An arginine marks this site on a DUF1318 domain-containing protein from Sphingomicrobium: it pairs with a glutamate of the starting 81-residue minibinder while lying against one of its phenylalanines. All structures and binding outcomes here are computed, not measured.

Target: MIGALFLLAAQSATPAGLVGEAIAKGQVGERYDGYLDFVATPEDALRRAVRDINIRRRLLYGQLAERRSVAPREVGITAGCNLMARTPEKGWYQLPEGWQRRAPGQPVALPDYCGAVAGGAR

Starting binder: DEKIEKLIKLIKEFFKLDKDFLKEFREILKALREARRRRRRGSRRARRDEFAAEVNLLIALMNYKLKLEDVISKMKEVLKQ

Predicted starting complex, target first:
Amino acid sequence: MIGALFLLAAQSATPAGLVGEAIAKGQVGERYDGYLDFVATPEDALRRAVRDINIRRRLLYGQLAERRSVAPREVGITAGCNLMARTPEKGWYQLPEGWQRRAPGQPVALPDYCGAVAGGAR
Amino acid sequence: DEKIEKLIKLIKEFFKLDKDFLKEFREILKALREARRRRRRGSRRARRDEFAAEVNLLIALMNYKLKLEDVISKMKEVLKQ
């Protein structure tokens, strides 16, 4: 039992690994503006992993925004449509009105402005 | 024996990661080419669709890189044992 716990901890050392597990457990979800956020108060390691990914996203959104002469927020909201759509069943995603949970057997209920990304089965 | 089985599992995870990324990449490129064709014909929606495809491509690349780094990290950990 203790050995299995150590193996799980070591397996989750990278930001992508920690965040992937947290999303599967419903602890982290995609926000409509293209950033990860916490459903519940995170442990420090998870907080740092999410921060690292969000920093990388902010840089990416800023770079594309500059090239396309749009606000970084517009890029993030566009990315958010696709990212939220990938929420696993029973997982969480965040709309402006608050946290939503993807019902088993149903697609993510994306905002109308997402249009072409429609289809939560993805 | 256990070490070898862990490595085989990680190699399979790596190949699945590549397969999934290439599938997503091709779908995004198809959407991008279609949007550019419609834009040349004057569709206003095509500009928004082109922008969305470009955003999705960059996000897919970033996610692939992060997942690949995770698989490599797991392989290094097994090799230390």

Each candidate is compared with the reference, the best design so far. Residues are the binder's unless assigned to the target. Mutated positions 24 to 38 lie in binder helix 1, the rest in helix 2.

## Candidate 1

Do D to E at position 49 and I to V at position 59 push affinity up or down?

Prediction: Up, and both carry forward. I59 touches target Y61, A79 and L83, while the smaller valine keeps only L83. Position 49 stays peripheral, and E24 gains a hydrogen bond to target N82. These contacts leave the gain largely unexplained.

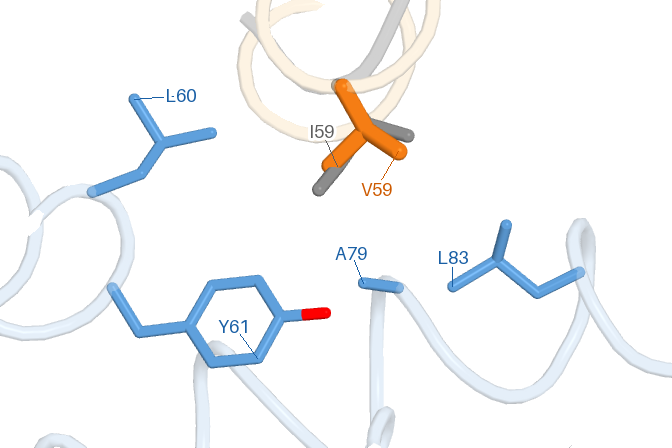
I to V at position 59 beside target L60, Y61, A79 and L83 (old side chain gray, new orange, target blue). In every panel, a dashed line is a polar contact in that particular model; the description keeps to bonds found in a majority of the models.

## Candidate 2

Is affinity gained or lost with R to Y at position 45, K to Y at 67, S to T at 73 and E to Q at 77?

Prediction: Lost. Neither tyrosine finds a firm partner, and position 77 stops grazing target A9. T73 gains contact with target T14, so the cause is unclear.

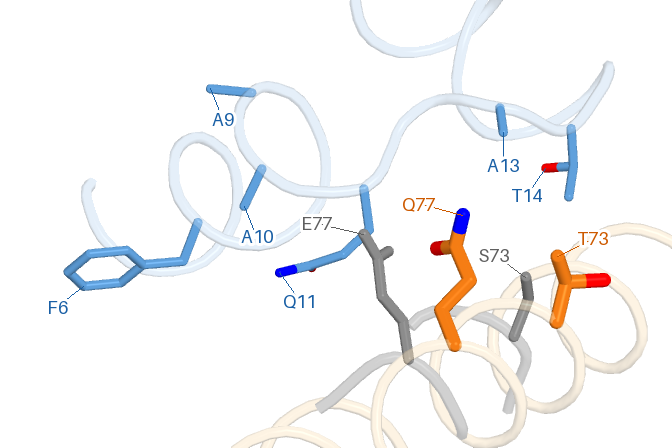
E to Q at position 77 and S to T at 73, near target A9 and T14.

## Candidate 3

Are R to K at position 48 and F to L at position 51 enhancing, neutral or detrimental?

Prediction: Detrimental. F51 rests on target R68, V70, V75 and T78, whereas leucine only brushes target R68 and E74, probably underfilling the patch. Position 48 also loses target V117.

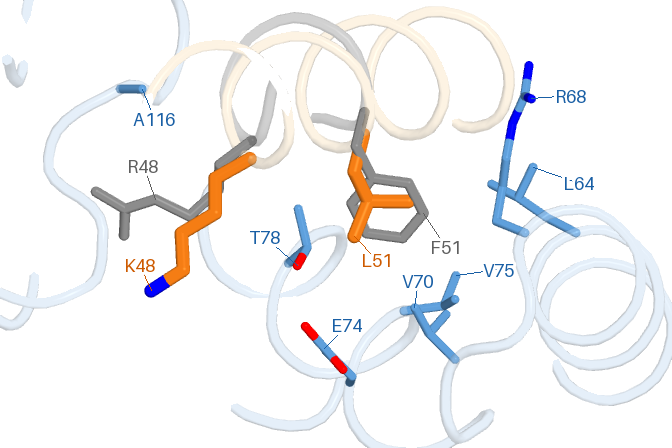
F to L at position 51 and R to K at 48, near target R68, V70 and V75.

## Candidate 4

Do R to E at position 48 and E to K at position 77 favor or disfavor binding?

Prediction: Neither appreciably, so the reference stays. The binder shifts, K77 hydrogen-bonds to the backbone of target Q11, and position 48 loses target V117. Gains and losses may cancel.

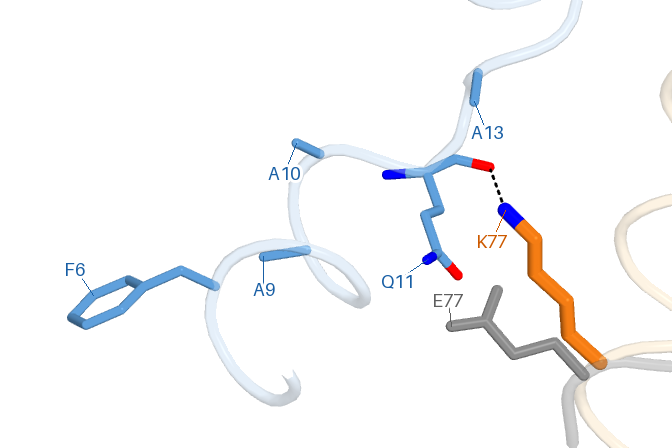
E to K at position 77, near target A9 and Q11.

## Candidate 5

How do N to K at position 56, L to G at 58, L to K at 61 and M to F at 62 stack up against the reference?

Prediction: Ahead, and all four are kept. F62 retains methionine's contacts with target R56, R57 and L60 and adds I53. Its broad ring may compensate for glycine giving up leucine's packing against target L60 and L64. K56 still meets target N82, and position 61 stays off the interface.

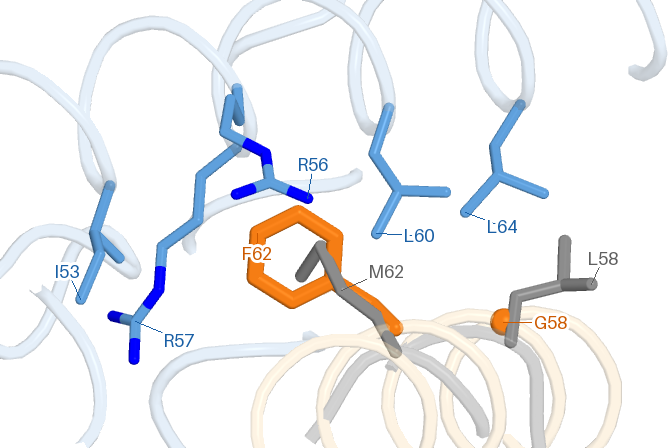
M to F at position 62 and L to G at 58, near target I53, R56, R57, L60 and L64.

## Candidate 6

What happens to affinity with K to A at position 30, L to F at 32, A to V at 52 and E to F at 54?

Prediction: It increases, and all four carry forward. F54 trades a salt bridge with target R68 for packing across target L64, R67 and R68, while E50 takes over the bridge. Arginine's long stem and flat head can both accommodate a ring, which may explain the fit. V52 adds target T78; the helix 1 mutations make little or no contact.

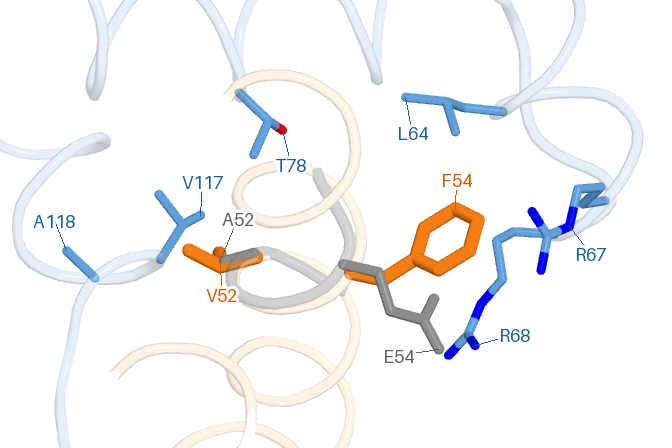
E to F at position 54 and A to V at 52, near target L64, R67, R68 and T78.

## Candidate 7

Does affinity rise or fall with E to Q at position 24, R to Y at 38, E to F at 69 and S to A at 73?

Prediction: It falls. Two salt bridges disappear, from E24 to target R86 and from E69 to target R56. New contact between F69 and target T14 apparently cannot replace them.

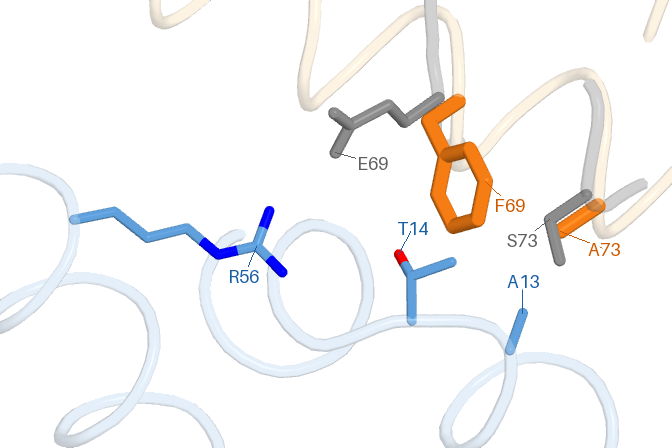
E to F at position 69 and S to A at 73, near target T14 and R56.

## Candidate 8

Does the binder gain or lose affinity with E to D at position 24, E to K at 49, K to R at 56 and F to N at 62?

Prediction: It loses heavily. Small, polar N62 keeps only target L60 from the ring's patch. Target R86 also loses its acidic partner and faces the binder's positive R56, probably compounding the damage.

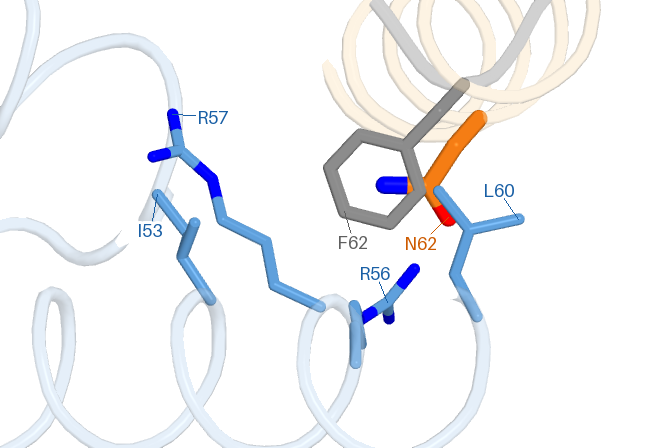
F to N at position 62, near target I53, R56, R57 and L60.

## Candidate 9

Are K to P at position 56 and L to I at position 66 helpful, neutral or harmful?

Prediction: Very harmful, despite a new salt bridge from R48 to target E74. Proline still meets target N82 but lacks a backbone NH and may distort helix 2. I66 only grazes target I53, where leucine sits closely.

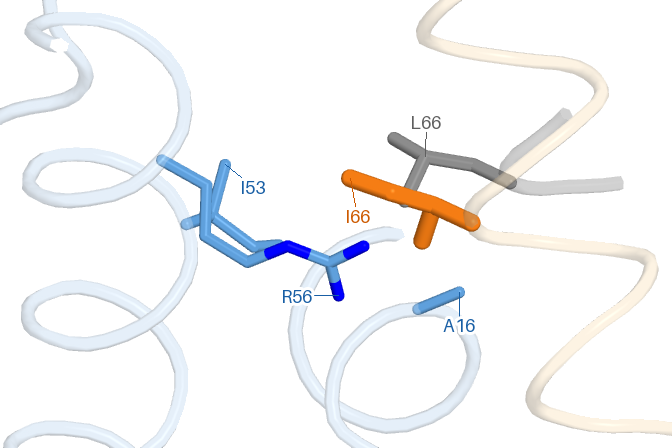
L to I at position 66, near target A16, I53 and R56.

## Candidate 10

Is binding favored or disfavored by E to T at position 49, V to A at 52, L to M at 66 and E to Q at 69?

Prediction: Strongly disfavored. A52 no longer reaches target T78, and neutral Q69 forfeits the salt bridge to target R56. These losses plausibly outweigh M66 reaching target A16.

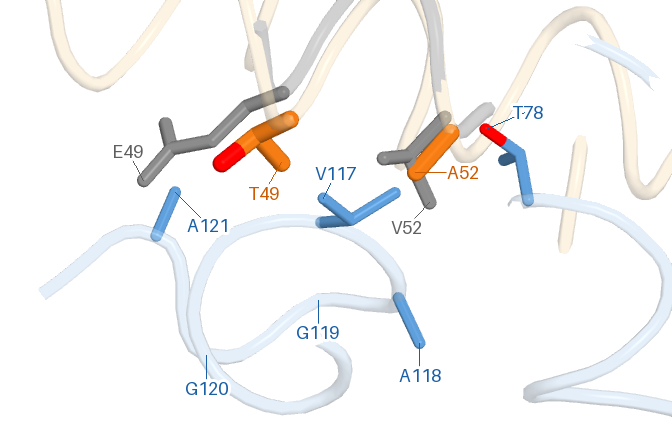
V to A at position 52 and E to T at 49, near target T78 and V117.

## Candidate 11

Where do R to K at positions 38 and 48, F to Y at 54 and F to W at 62 leave binding relative to the reference?

Prediction: Behind it. Y54 hydrogen-bonds to the backbone of target L64 but loses target R67. W62 keeps the same partners, yet V59 leaves target A79 and L83, suggesting that larger rings disturb how the helix sits.

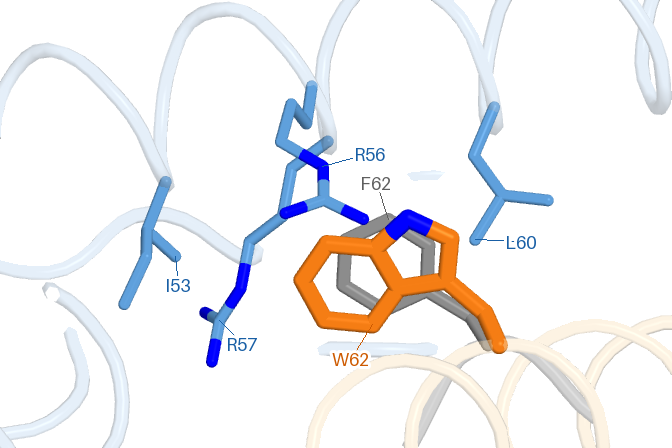
F to W at position 62, near target I53, R56, R57 and L60.

## Candidate 12

How does affinity respond to E to I at position 49 and V to E at position 59?

Prediction: It drops sharply, and no reliable bound arrangement emerges. E49 has no steady partner to lose, so the likelier cause is placing a charge where valine meets the target's nonpolar A79 and L83.

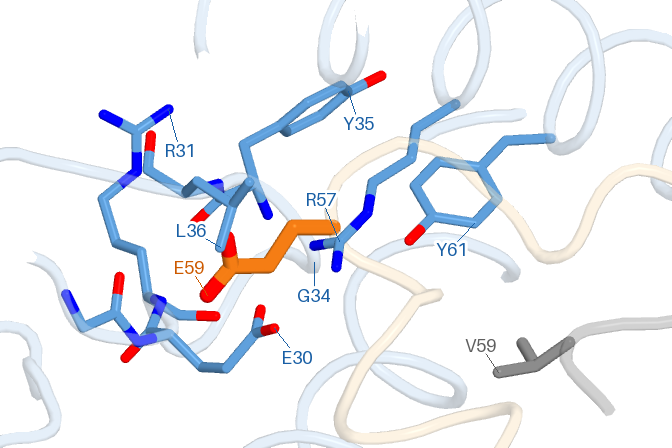
V to E at position 59, overlaid on the reference's pose near target R31, Y35, R57 and Y61.

## Candidate 13

Do E to H at position 49, E to L at 50, V to I at 55 and K to Q at 56 move affinity up or down?

Prediction: Down. I55 adds target L64, and Q56 swaps target N82 for a backbone hydrogen bond to target A118. Losing the salt bridge from E50 to target R68 may cost more than these provide.

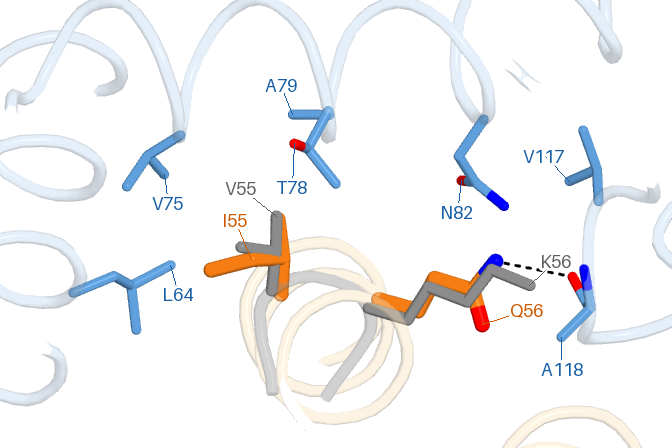
V to I at position 55 and K to Q at 56, near target L64, N82 and A118.

## Candidate 14

Is affinity gained or lost with E to F at position 49, F to M at 51, F to L at 54 and E to D at 69?

Prediction: Lost, by a wide margin. M51 gives up target R68 and V75, and L54 gives up target L64 and R67. D69 keeps its charge but seems too short to reach target R56.

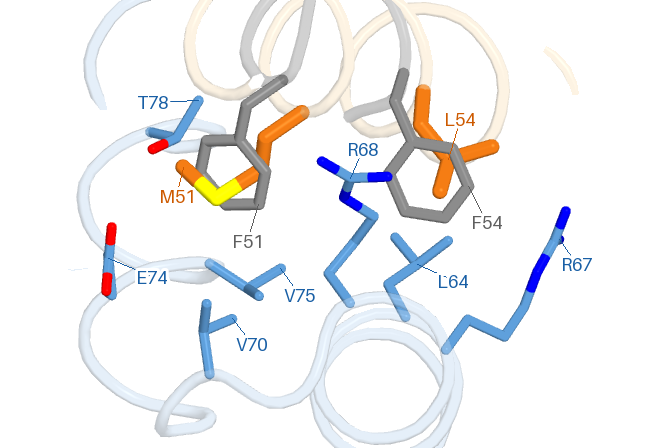
F to M at position 51 and F to L at 54, near target L64, R67, R68 and V75.

## Candidate 15

Are E to L at position 24 and L to K at position 66 enhancing, neutral or detrimental?

Prediction: Highly detrimental. L24 cannot pair with target R86, and K66 brings positive charge near target R56. Repulsion may explain why the binder shifts, with V59 leaving target A79 and L83.

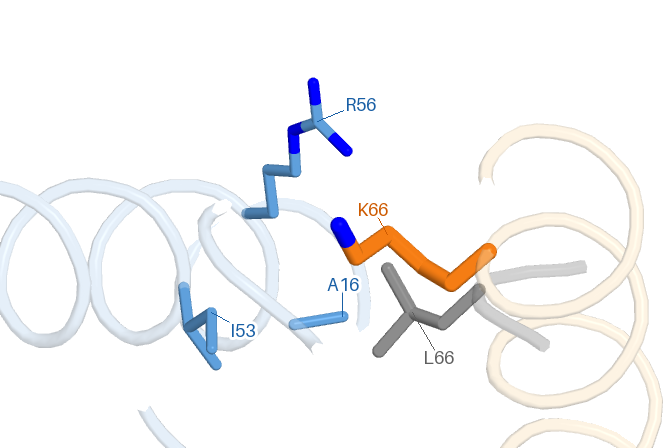
L to K at position 66, near target A16, I53 and R56.

## Candidate 16

Do E to Y at position 24, F to L at 54, K to R at 65 and K to T at 74 favor or disfavor binding?

Prediction: They strongly disfavor it. Y24 offers target R86 a hydrogen bond in place of a salt bridge, and L54 again misses target L64 and R67. Both probably matter more than the marginal contacts at 65 and 74.

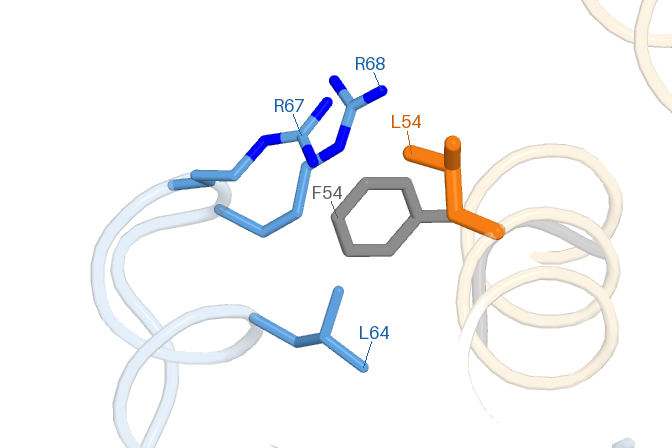
F to L at position 54, near target L64, R67 and R68.

## What does this target want?

Candidate 6, which includes the mutations of candidates 1 and 5, is the best design. It is predicted to bind far better than the start, with a confidently modelled interface.

Final binder: DEKIEKLIKLIKEFFKLDKDFLKEFREILAAFREARRRRRRGSRRARREEFVAFVKLGVAKFNYKLKLEDVISKMKEVLKQ

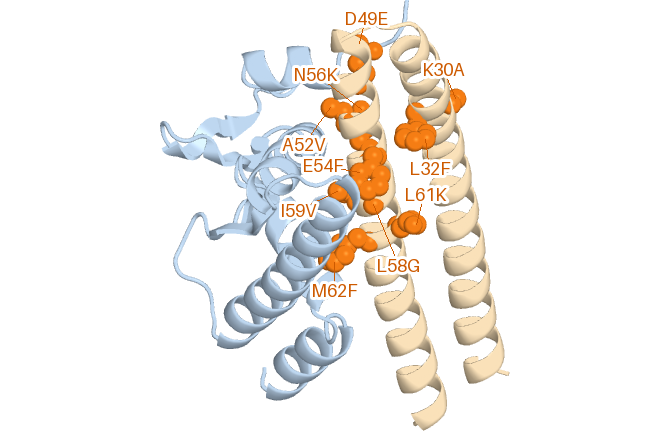
The final complex, target pale blue and binder pale orange, with side chains that differ from the start as orange spheres.

The predictions favor a nonpolar face on helix 2: phenylalanines at 51 and 54 around target R68, another at 62 against target I53, R56, R57 and L60, compact valines at 52, 55 and 59, and leucine at 66. Around that face they favor glutamates at 24, 50 and 69, paired with target R86, R68 and R56 respectively. K56 meets target N82, and D70 hydrogen-bonds to target T14.

They disfavor shrinking or enlarging those rings, shortening or neutralizing those glutamates, charge at 59 or 66, and proline at 56. Because every candidate combines mutations, each preference for a single position remains an inference.